A loop glutamate and its surroundings on an AsnC-family regulator

The most distinctive residue of this site is a glutamate in a loop, an acid with a leucine and an arginine just before it and an isoleucine and a histidine just after. The target is a transcriptional regulator of the AsnC family from Rhodobacterales, and the binder is an antibody Fv. Everything reported below, structures and outcomes alike, is computed rather than measured: a likely but unverified prediction from a structural model.

Target: MTTCVFVQIRCTPGTTYAVAEEIALREIHSELYSTSGEYDLLVKLYVPEGQDVGHFINEHMTGIKGLERTLTTLTFKAF

Starting binder, heavy chain (H:) then light chain (L:): VH: QVQLVQSGAEVKKPGASVKVSCKASGYTISGYYIHWVRQAPGQGLEYMGWINRIAGEINYAQKFQGRVTMTRDTSISTVYMEVRRLRSDDTAVYYCATGRLPLKVWGQGTLVTVSS VL: DIVMTQSPSSLSASVGDRVTITCRASQNIFFFLHWYQHEPGKAPKLLIYAIKKLQGGVTSRFSGSGSGTDFTLTISTLQPEDFATYYCLQNFGNSATFGGGTKVDIK

The predicted pose of the binder on its target:
Amino acid sequence: MTTCVFVQIRCTPGTTYAVAEEIALREIHSELYSTSGEYDLLVKLYVPEGQDVGHFINEHMTGIKGLERTLTTLTFKAF
Amino acid sequence: QVQLVQSGAEVKKPGASVKVSCKASGYTISGYYIHWVRQAPGQGLEYMGWINRIAGEINYAQKFQGRVTMTRDTSISTVYMEVRRLRSDDTAVYYCATGRLPLKVWGQGTLVTVSS
Amino acid sequence: DIVMTQSPSSLSASVGDRVTITCRASQNIFFFLHWYQHEPGKAPKLLIYAIKKLQGGVTSRFSGSGSGTDFTLTISTLQPEDFATYYCLQNFGNSATFGGGTKVDIK
């Protein structure tokens, strides 16, 4: 069963599009948005069955210049 | 490695429907999306829309909204694209393809011929 | 929908020529621009993605450039296997649109 996960990303000022480009080039996202508020980007992605969610996110987000912090939200059931 | 295998060629009459299947084998992280593209004889490539084969989300290109239906059967890793109320100008080779950023892997194509 | 204007619609060239094909988007599409080669009877083949990134297994004779709304595919030294039709594809956001295609024929 794949797990749907949302990741909010806070970017260094002026780097939001560069961060978004790197995420898109890694092709890990289902959806990718710029957002207002405390965070600058929202990523929707799916974690393959049998993988540790925390490890998967860290592995794919490592080394993105301008990425300051993330907030990961697990989902359990879609209605 | 993802491979896409499509159903065989079809001949239909105007007003009928056609349903083309696309079976994915193998896995890639970017293989959640199946896209549909067609090419009529003597014409360019025309994008039709996508389906997320895991979540079931669908997006139709505006030209095809209302006549095209995409569905999936996750148990056999297969998506379907149906064109209803066929016209002669729906004669084309229909391709499925995968990818989130570019369309990387393509099916072999399915010729649909609409003639009286 | 975002309109992609591809030019020229066709061209004639000789083996060894440098070929340049352009696409223009009706709005900024950032880096969401990809190039495909299409031969009759075969599925399209990805050449270049994200403006300038060469797909694995594709000869370095192909290169891409551009930004924003204006993009170029270049074939540095045309070979016999390069006579085909070429398409740009934009897929910014939830939309996707092919250019009209450029048929490259033997002169």

Residues are numbered sequentially along each chain. The glutamate is target Glu27. In the starting model H:Lys104 forms a salt bridge with it, H:Ser30 lies against it, and H:Leu101 bonds to it through its backbone while its side chain covers target Leu25. Around this centre, H:Ile29 sits on target Ile28 and Phe56, H:Tyr32 and H:Ala55 on Tyr46, and H:Glu57 pairs with Lys44 although Glu31 is close by. The light chain covers a helix, with L:Phe30 on Tyr17, L:Phe31 on Glu21 and Ala24, and L:Lys53 on Leu25. Each candidate below is compared with the parent sequence, the best design so far.

The first candidate carries H:Tyr32→Leu/H:Ala55→Tyr, in CDR-H1 and CDR-H2. It scores level with the parent sequence, which is retained. H:Tyr32 packs on target Tyr46 and its side chain hydrogen-bonds to that residue's backbone; leucine, which has no hydroxyl, holds no lasting contact. H:Tyr55 still packs on Tyr46, which may help offset the loss.

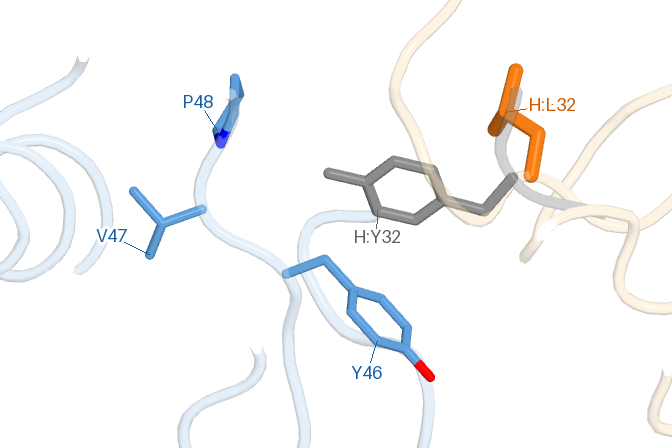
H:Tyr32→Leu near target Tyr46, Val47 and Pro48, with the old side chain in gray, the new one in orange and the target's residues in blue. Dashes in these pictures mark polar contacts in a single prediction; the text follows the consensus of the predictions, so the two can differ.

H:Tyr32→Glu/L:Phe30→Lys places a charge in each chain. This candidate is far less likely to bind, by the model, and is dropped. Neither new side chain can be placed with confidence, so contacts cannot explain the result. Both substitutions replace an aromatic ring that lay against a target tyrosine, Tyr46 or Tyr17, and the loss of those rings is a plausible cause.

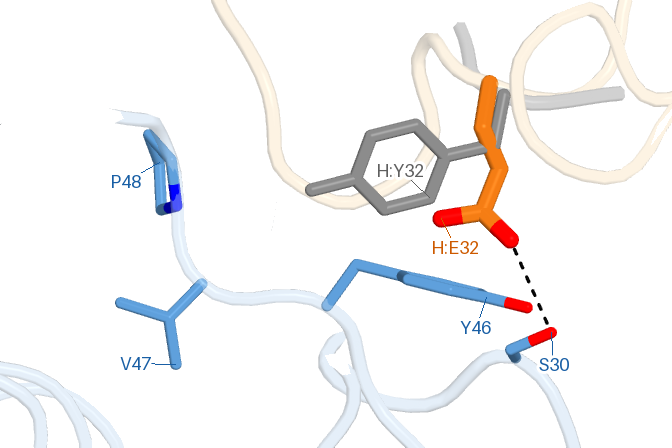
H:Tyr32→Glu with target Ser30, Tyr46, Val47 and Pro48.

In CDR-H3, H:Arg100→Trp/H:Leu101→Val scores below the parent sequence, which stays in place. H:Arg100 rests on target His29, and its side chain hydrogen-bonds to the backbone of His29 and Ser30. Tryptophan packs on Arg26 and His60 instead, the smaller valine only grazes Leu25, and the whole binder shifts. The lost polar contacts probably matter, but the two substitutions are not separated.

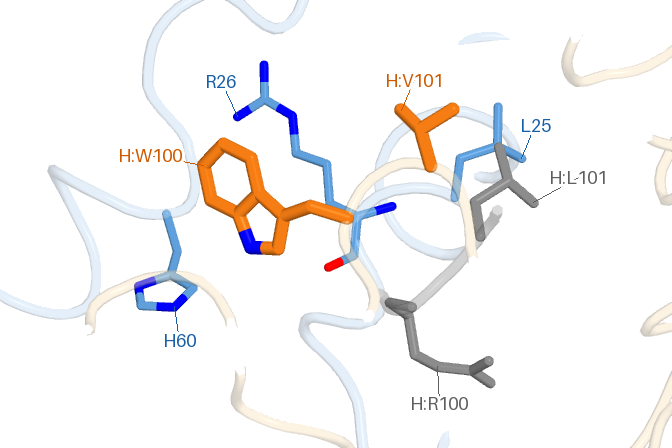
H:Arg100→Trp and H:Leu101→Val with target Leu25, Arg26 and His60, the old binder laid onto the new pose.

H:Leu101→Phe/H:Pro102→Ser, also in CDR-H3, is predicted to weaken binding, and the parent sequence is kept. H:Leu101 had covered target Leu25 and Glu27 and bonded to Glu27 through its backbone; here phenylalanine keeps no stable contact. Residue 102 makes only slight contact with Glu27 before and after. The larger ring seems not to be accommodated in this setting.

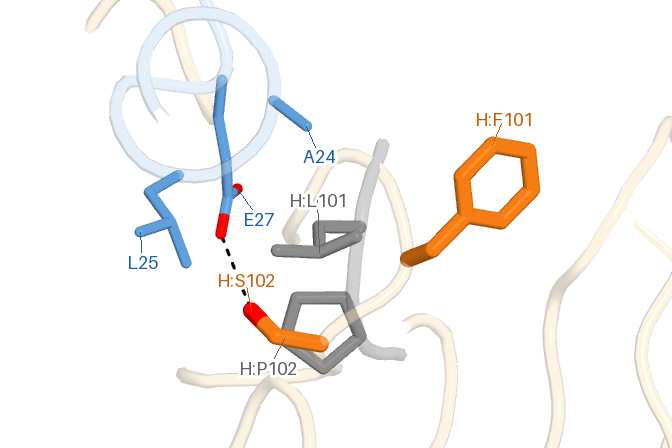
H:Leu101→Phe and H:Pro102→Ser with target Ala24, Leu25 and Glu27.

The next candidate combines H:Ile29→Leu/H:Tyr32→Ile/L:Phe31→His/L:Ala50→Ser. Its predicted affinity is far lower, and it goes no further. None of the four new residues has a reliable position in the model, so the contacts give no explanation and the blame cannot be divided. What is put at risk is clear: H:Ile29 on target Ile28 and Phe56, H:Tyr32 on Tyr46, and L:Phe31 on Glu21 and Ala24.

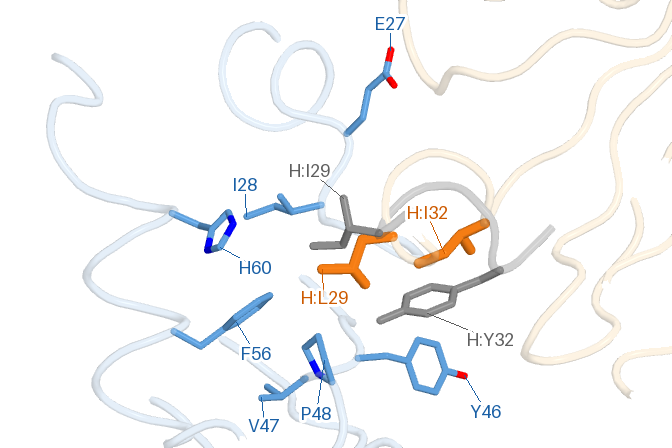
H:Ile29→Leu and H:Tyr32→Ile with target Glu27, Ile28, Tyr46, Val47, Pro48, Phe56 and His60.

H:Ile29→Trp/H:Asn52→Asp/H:Leu101→Asn touches all three heavy-chain loops. It too scores far below the parent sequence, which remains. Again the new side chains have no dependable placement. A bulky ring at 29 and a polar group at 101 both replace greasy side chains that had packed on the target, a likely but unresolved source of the loss.

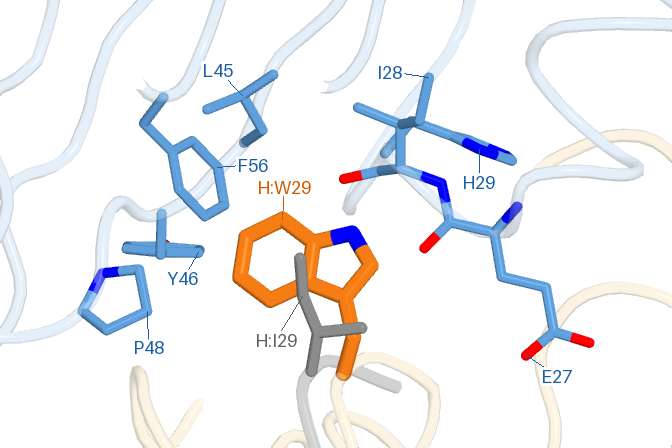
H:Ile29→Trp with target Glu27, Ile28, His29, Leu45, Tyr46, Pro48 and Phe56.

With H:Ser30→Thr/H:Leu101→Phe/L:Lys53→Arg, the model sees no real difference from the parent sequence, so nothing is carried forward. H:Thr30 stays against target Glu27. H:Phe101 now covers Ala24, Leu25 and Glu27, but its backbone bond to Glu27 persists. L:Arg53 keeps the packing on Leu25 and adds a salt bridge with Glu21, while L:Phe31 loses Ala24. Gains and losses may simply cancel.

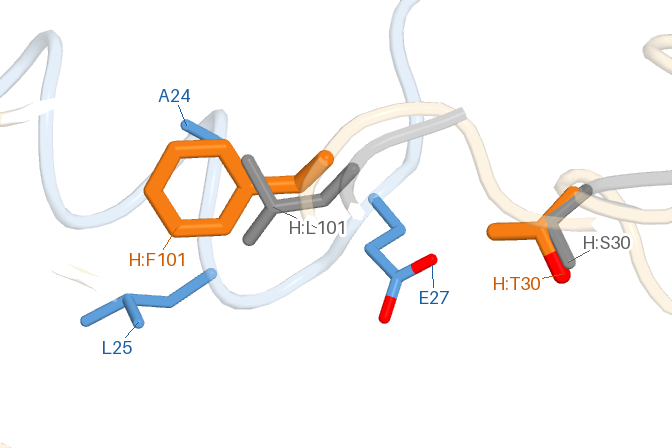
H:Leu101→Phe and H:Ser30→Thr with target Ala24, Leu25 and Glu27.

H:Ser30→Asp/L:Ala50→Thr is less likely to bind, by the model, and is set aside. The aspartate sits close to target Glu27, acid against acid, where serine had packed comfortably. L:Thr50 gains contact with Leu25, but the backbone bond from H:Leu101 to Glu27 disappears. Repulsion between like charges is the probable reason, though the pair is untested separately.

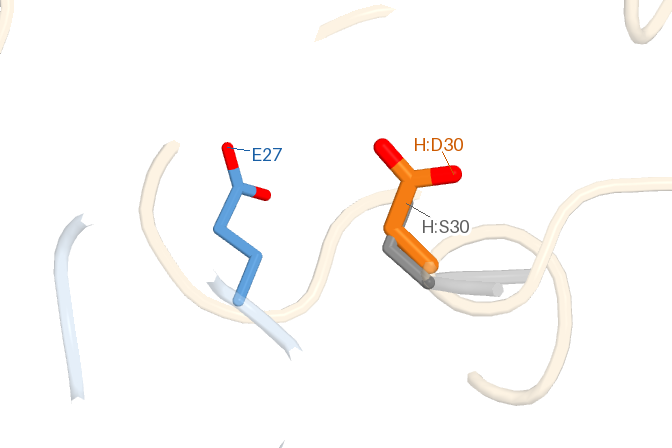
H:Ser30→Asp with target Glu27.

H:Ile29→Leu/H:Gly99→Asn/L:Lys53→Arg is predicted to strengthen binding, and it becomes the parent sequence. H:Leu29 reproduces the isoleucine's contacts with target Ile28 and Phe56. H:Asn99 packs on Glu27, which glycine had left untouched, and L:Arg53 adds a salt bridge with Glu21 to its packing on Leu25. H:Tyr32 lets go of Tyr46, apparently at little cost. The new polar and charged contacts with the two acids may explain the gain, but no single substitution can be credited.

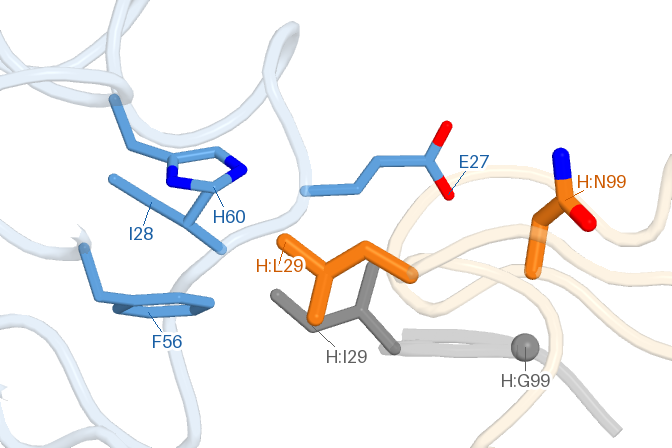
H:Ile29→Leu and H:Gly99→Asn with target Glu27, Ile28, Phe56 and His60.

Against this new parent, H:Tyr32→Val/H:Ala55→Phe/L:Phe31→Leu scores far lower and is rejected. H:Tyr32 now only brushes target Pro48, so it has little contact to lose. L:Phe31, by contrast, covers Ala20, Glu21 and Ala24, and H:Ala55 sits on Tyr46. The replacements have no trustworthy positions; loss of the light-chain ring is one possible cause among three.

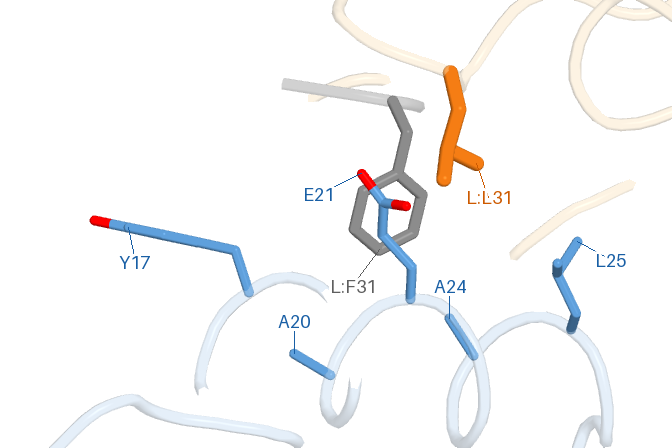
L:Phe31→Leu with target Tyr17, Ala20, Glu21, Ala24 and Leu25.

H:Ser30→Thr/H:Leu101→Phe/H:Pro102→Ser/L:Phe92→Leu scores above the parent sequence and replaces it. H:Phe101 extends its packing to target Ala24 while holding Leu25 and Glu27, and here its backbone keeps the bond to Glu27. H:Thr30 still lies on Glu27, H:Ser102 makes only slight contact with it, and residue 92 of the light chain touches nothing steadily in either form. The wider nonpolar cover from phenylalanine is a reasonable explanation, unproven because four changes arrive together.

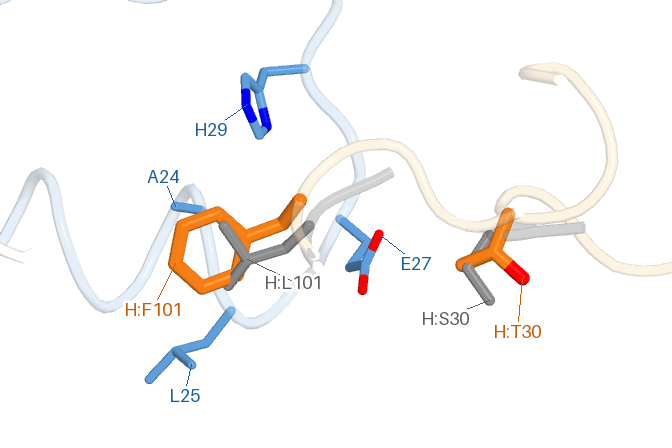
H:Leu101→Phe and H:Ser30→Thr with target Ala24, Leu25, Glu27 and His29.

H:Asn99→Lys/H:Phe101→Met/L:Phe30→Leu/L:Ala50→Trp is predicted to weaken binding greatly, and the parent sequence stands. H:Asn99 had packed on and hydrogen-bonded to target Glu27; lysine, despite its opposite charge, hardly meets it. H:Met101 gives up Ala24 and Leu25 for His29. L:Leu30 holds Tyr17 and L:Trp50 gains Ala24 and Leu25, yet H:Leu29 loses Ile28 and Phe56. The weakened heavy-chain packing is the likeliest reason.

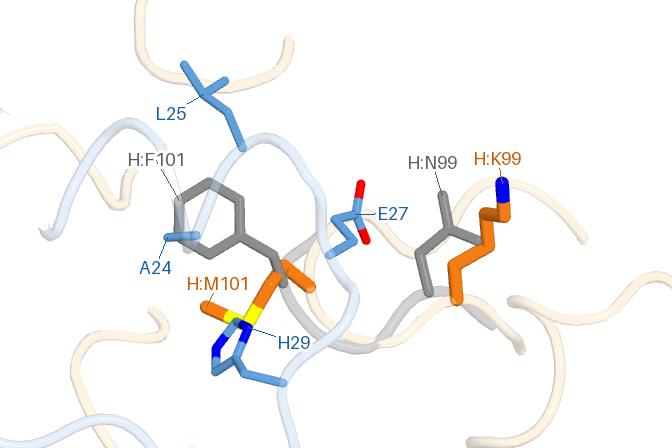
H:Phe101→Met and H:Asn99→Lys with target Ala24, Leu25, Glu27 and His29.

H:Tyr33→Phe/H:Lys104→Ser is more likely to bind, by the model, and becomes the parent sequence. H:Phe33 packs on target Ser30 just as tyrosine did. H:Lys104 had by now lost its steady contact, and serine makes none either. H:Ser102 gains hydrogen bonds to Glu27 from both backbone and side chain, whereas H:Asn99 loses its own. Since neither removed polar group was bonded to the target, discarding them probably costs little; the gain itself is not fully explained.

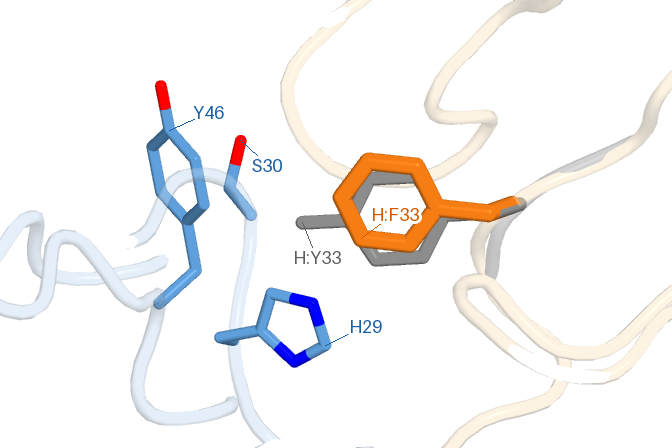
H:Tyr33→Phe with target His29, Ser30 and Tyr46.

H:Leu29→Glu/H:Phe33→Leu/L:Phe31→His falls far below the parent sequence and is discarded. H:Leu29 had covered target Pro48, Phe56 and His60; glutamate keeps only Pro48. H:Leu33 loses Ser30, and L:His31 hydrogen-bonds to Glu21 but abandons Ala20 and Ala24. A charge in a nonpolar contact and two lost phenylalanines all point the same way, without showing which matters most.

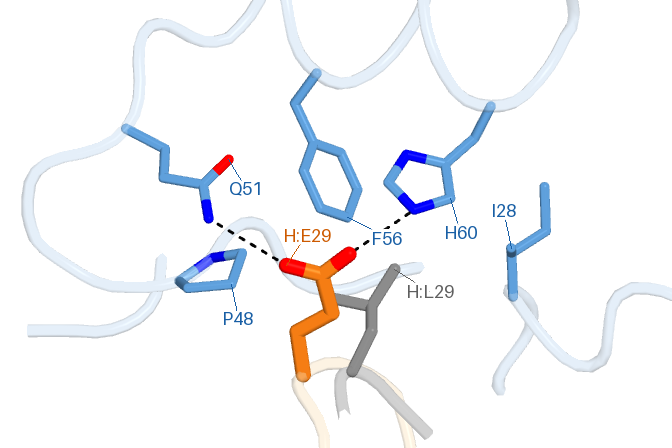
H:Leu29→Glu with target Ile28, Pro48, Gln51, Phe56 and His60.

H:Tyr32→Phe/L:Tyr49→Leu leaves predicted affinity essentially unchanged, and the parent sequence is retained. H:Phe32 packs on target Pro48, which tyrosine had only brushed, and L:Leu49, in the framework, covers Leu25 as tyrosine did. Neither hydroxyl appears to be needed.

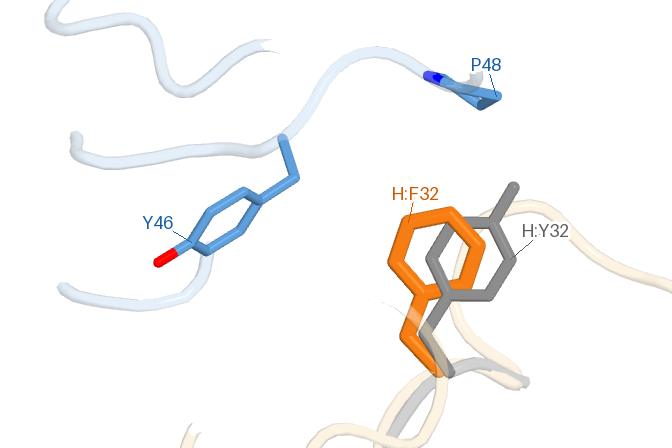
H:Tyr32→Phe with target Tyr46 and Pro48.

H:Phe101→Trp/L:Phe30→Ile/L:Asn94→Arg scores far below the parent sequence, which is kept. The contacts do not foretell this: H:Trp101 reaches target Ala24, Leu25, Glu27 and His29 with its backbone bond intact, L:Ile30 stays on Tyr17, and L:Arg94 pairs with Glu31. However, L:Arg94 also lies near Lys44, a like charge, and L:Phe31 loses Ala24. Either could contribute, but the size of the drop remains unexplained.

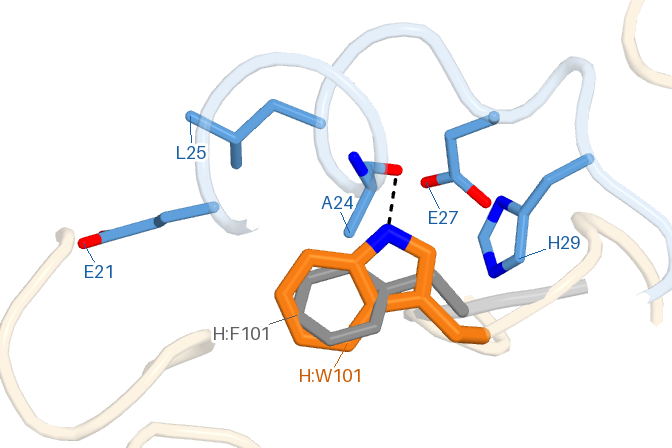
H:Phe101→Trp with target Glu21, Ala24, Leu25, Glu27 and His29.

H:Arg100→Ser/L:Arg53→Lys is predicted to weaken binding and is not adopted. H:Ser100 keeps the backbone bond to target Glu27 but loses the arginine's packing on His29 and its side-chain bond to the backbone of Ser30. L:Lys53 still covers Leu25 without the salt bridge to Glu21. The shorter serine probably cannot replace arginine's contacts, though the lysine may share the blame.

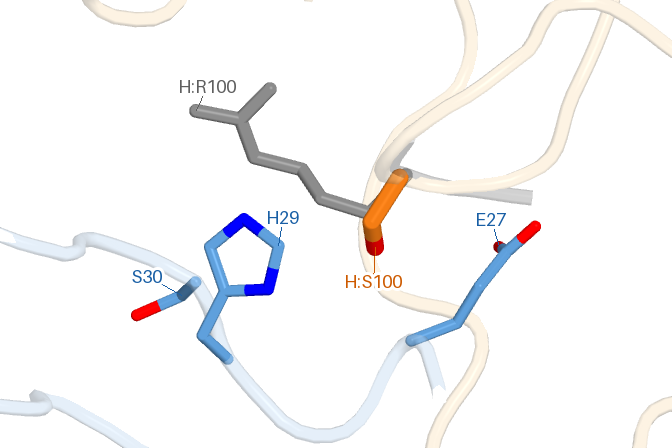
H:Arg100→Ser with target Glu27, His29 and Ser30.

The overall best is therefore the candidate that introduced H:Tyr33→Phe/H:Lys104→Ser, and it scores far above the starting design.

Final binder, heavy chain then light chain: VH: QVQLVQSGAEVKKPGASVKVSCKASGYTLTGYFIHWVRQAPGQGLEYMGWINRIAGEINYAQKFQGRVTMTRDTSISTVYMEVRRLRSDDTAVYYCATNRFSLSVWGQGTLVTVSS VL: DIVMTQSPSSLSASVGDRVTITCRASQNIFFFLHWYQHEPGKAPKLLIYAIKRLQGGVTSRFSGSGSGTDFTLTISTLQPEDFATYYCLQNLGNSATFGGGTKVDIK

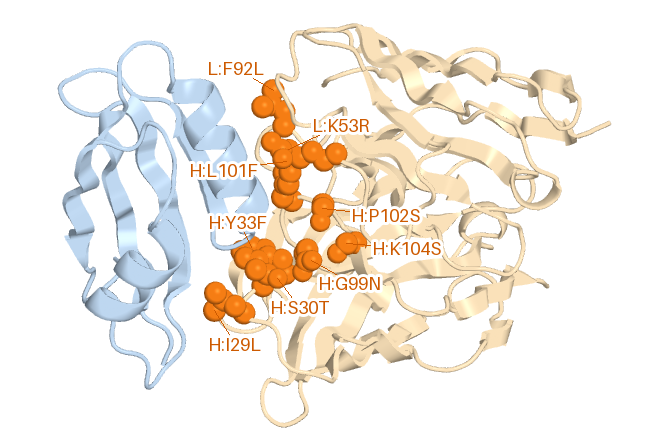
The whole final complex, target pale blue and binder pale orange, with the side chains that differ from the start as orange spheres.

The predictions favor a binder that surrounds target Glu27 with small polar groups and backbone hydrogen bonds from CDR-H3. Asparagine at H:99 and serine at H:102 belong to the best design, and threonine at H:30 is tolerated where aspartate is not favored. Arginine at H:100 looks valuable, since both replacements score lower, each alongside another change. Position H:101 wants a nonpolar side chain; phenylalanine is favored in the later background, but its mixed record earlier shows that it depends on its neighbors. H:29 suits leucine or isoleucine, and the tryptophan and glutamate candidates both fall far. H:33 is best filled by an aromatic ring. H:32 is more forgiving, although not of every companion change.

On the light chain, phenylalanines at L:30 and L:31 are the predicted choice against Tyr17 and the helix, as every candidate that alters either one scores far lower, always with other changes present. Arginine at L:53 can pair with Glu21 while covering Leu25. What the model advises against is acid beside Glu27, charge or excess bulk at H:29, and loss of the light-chain rings; it also gives no support for enlarging L:50. Because nearly all of these substitutions were tried in groups, each preference is best tested alone.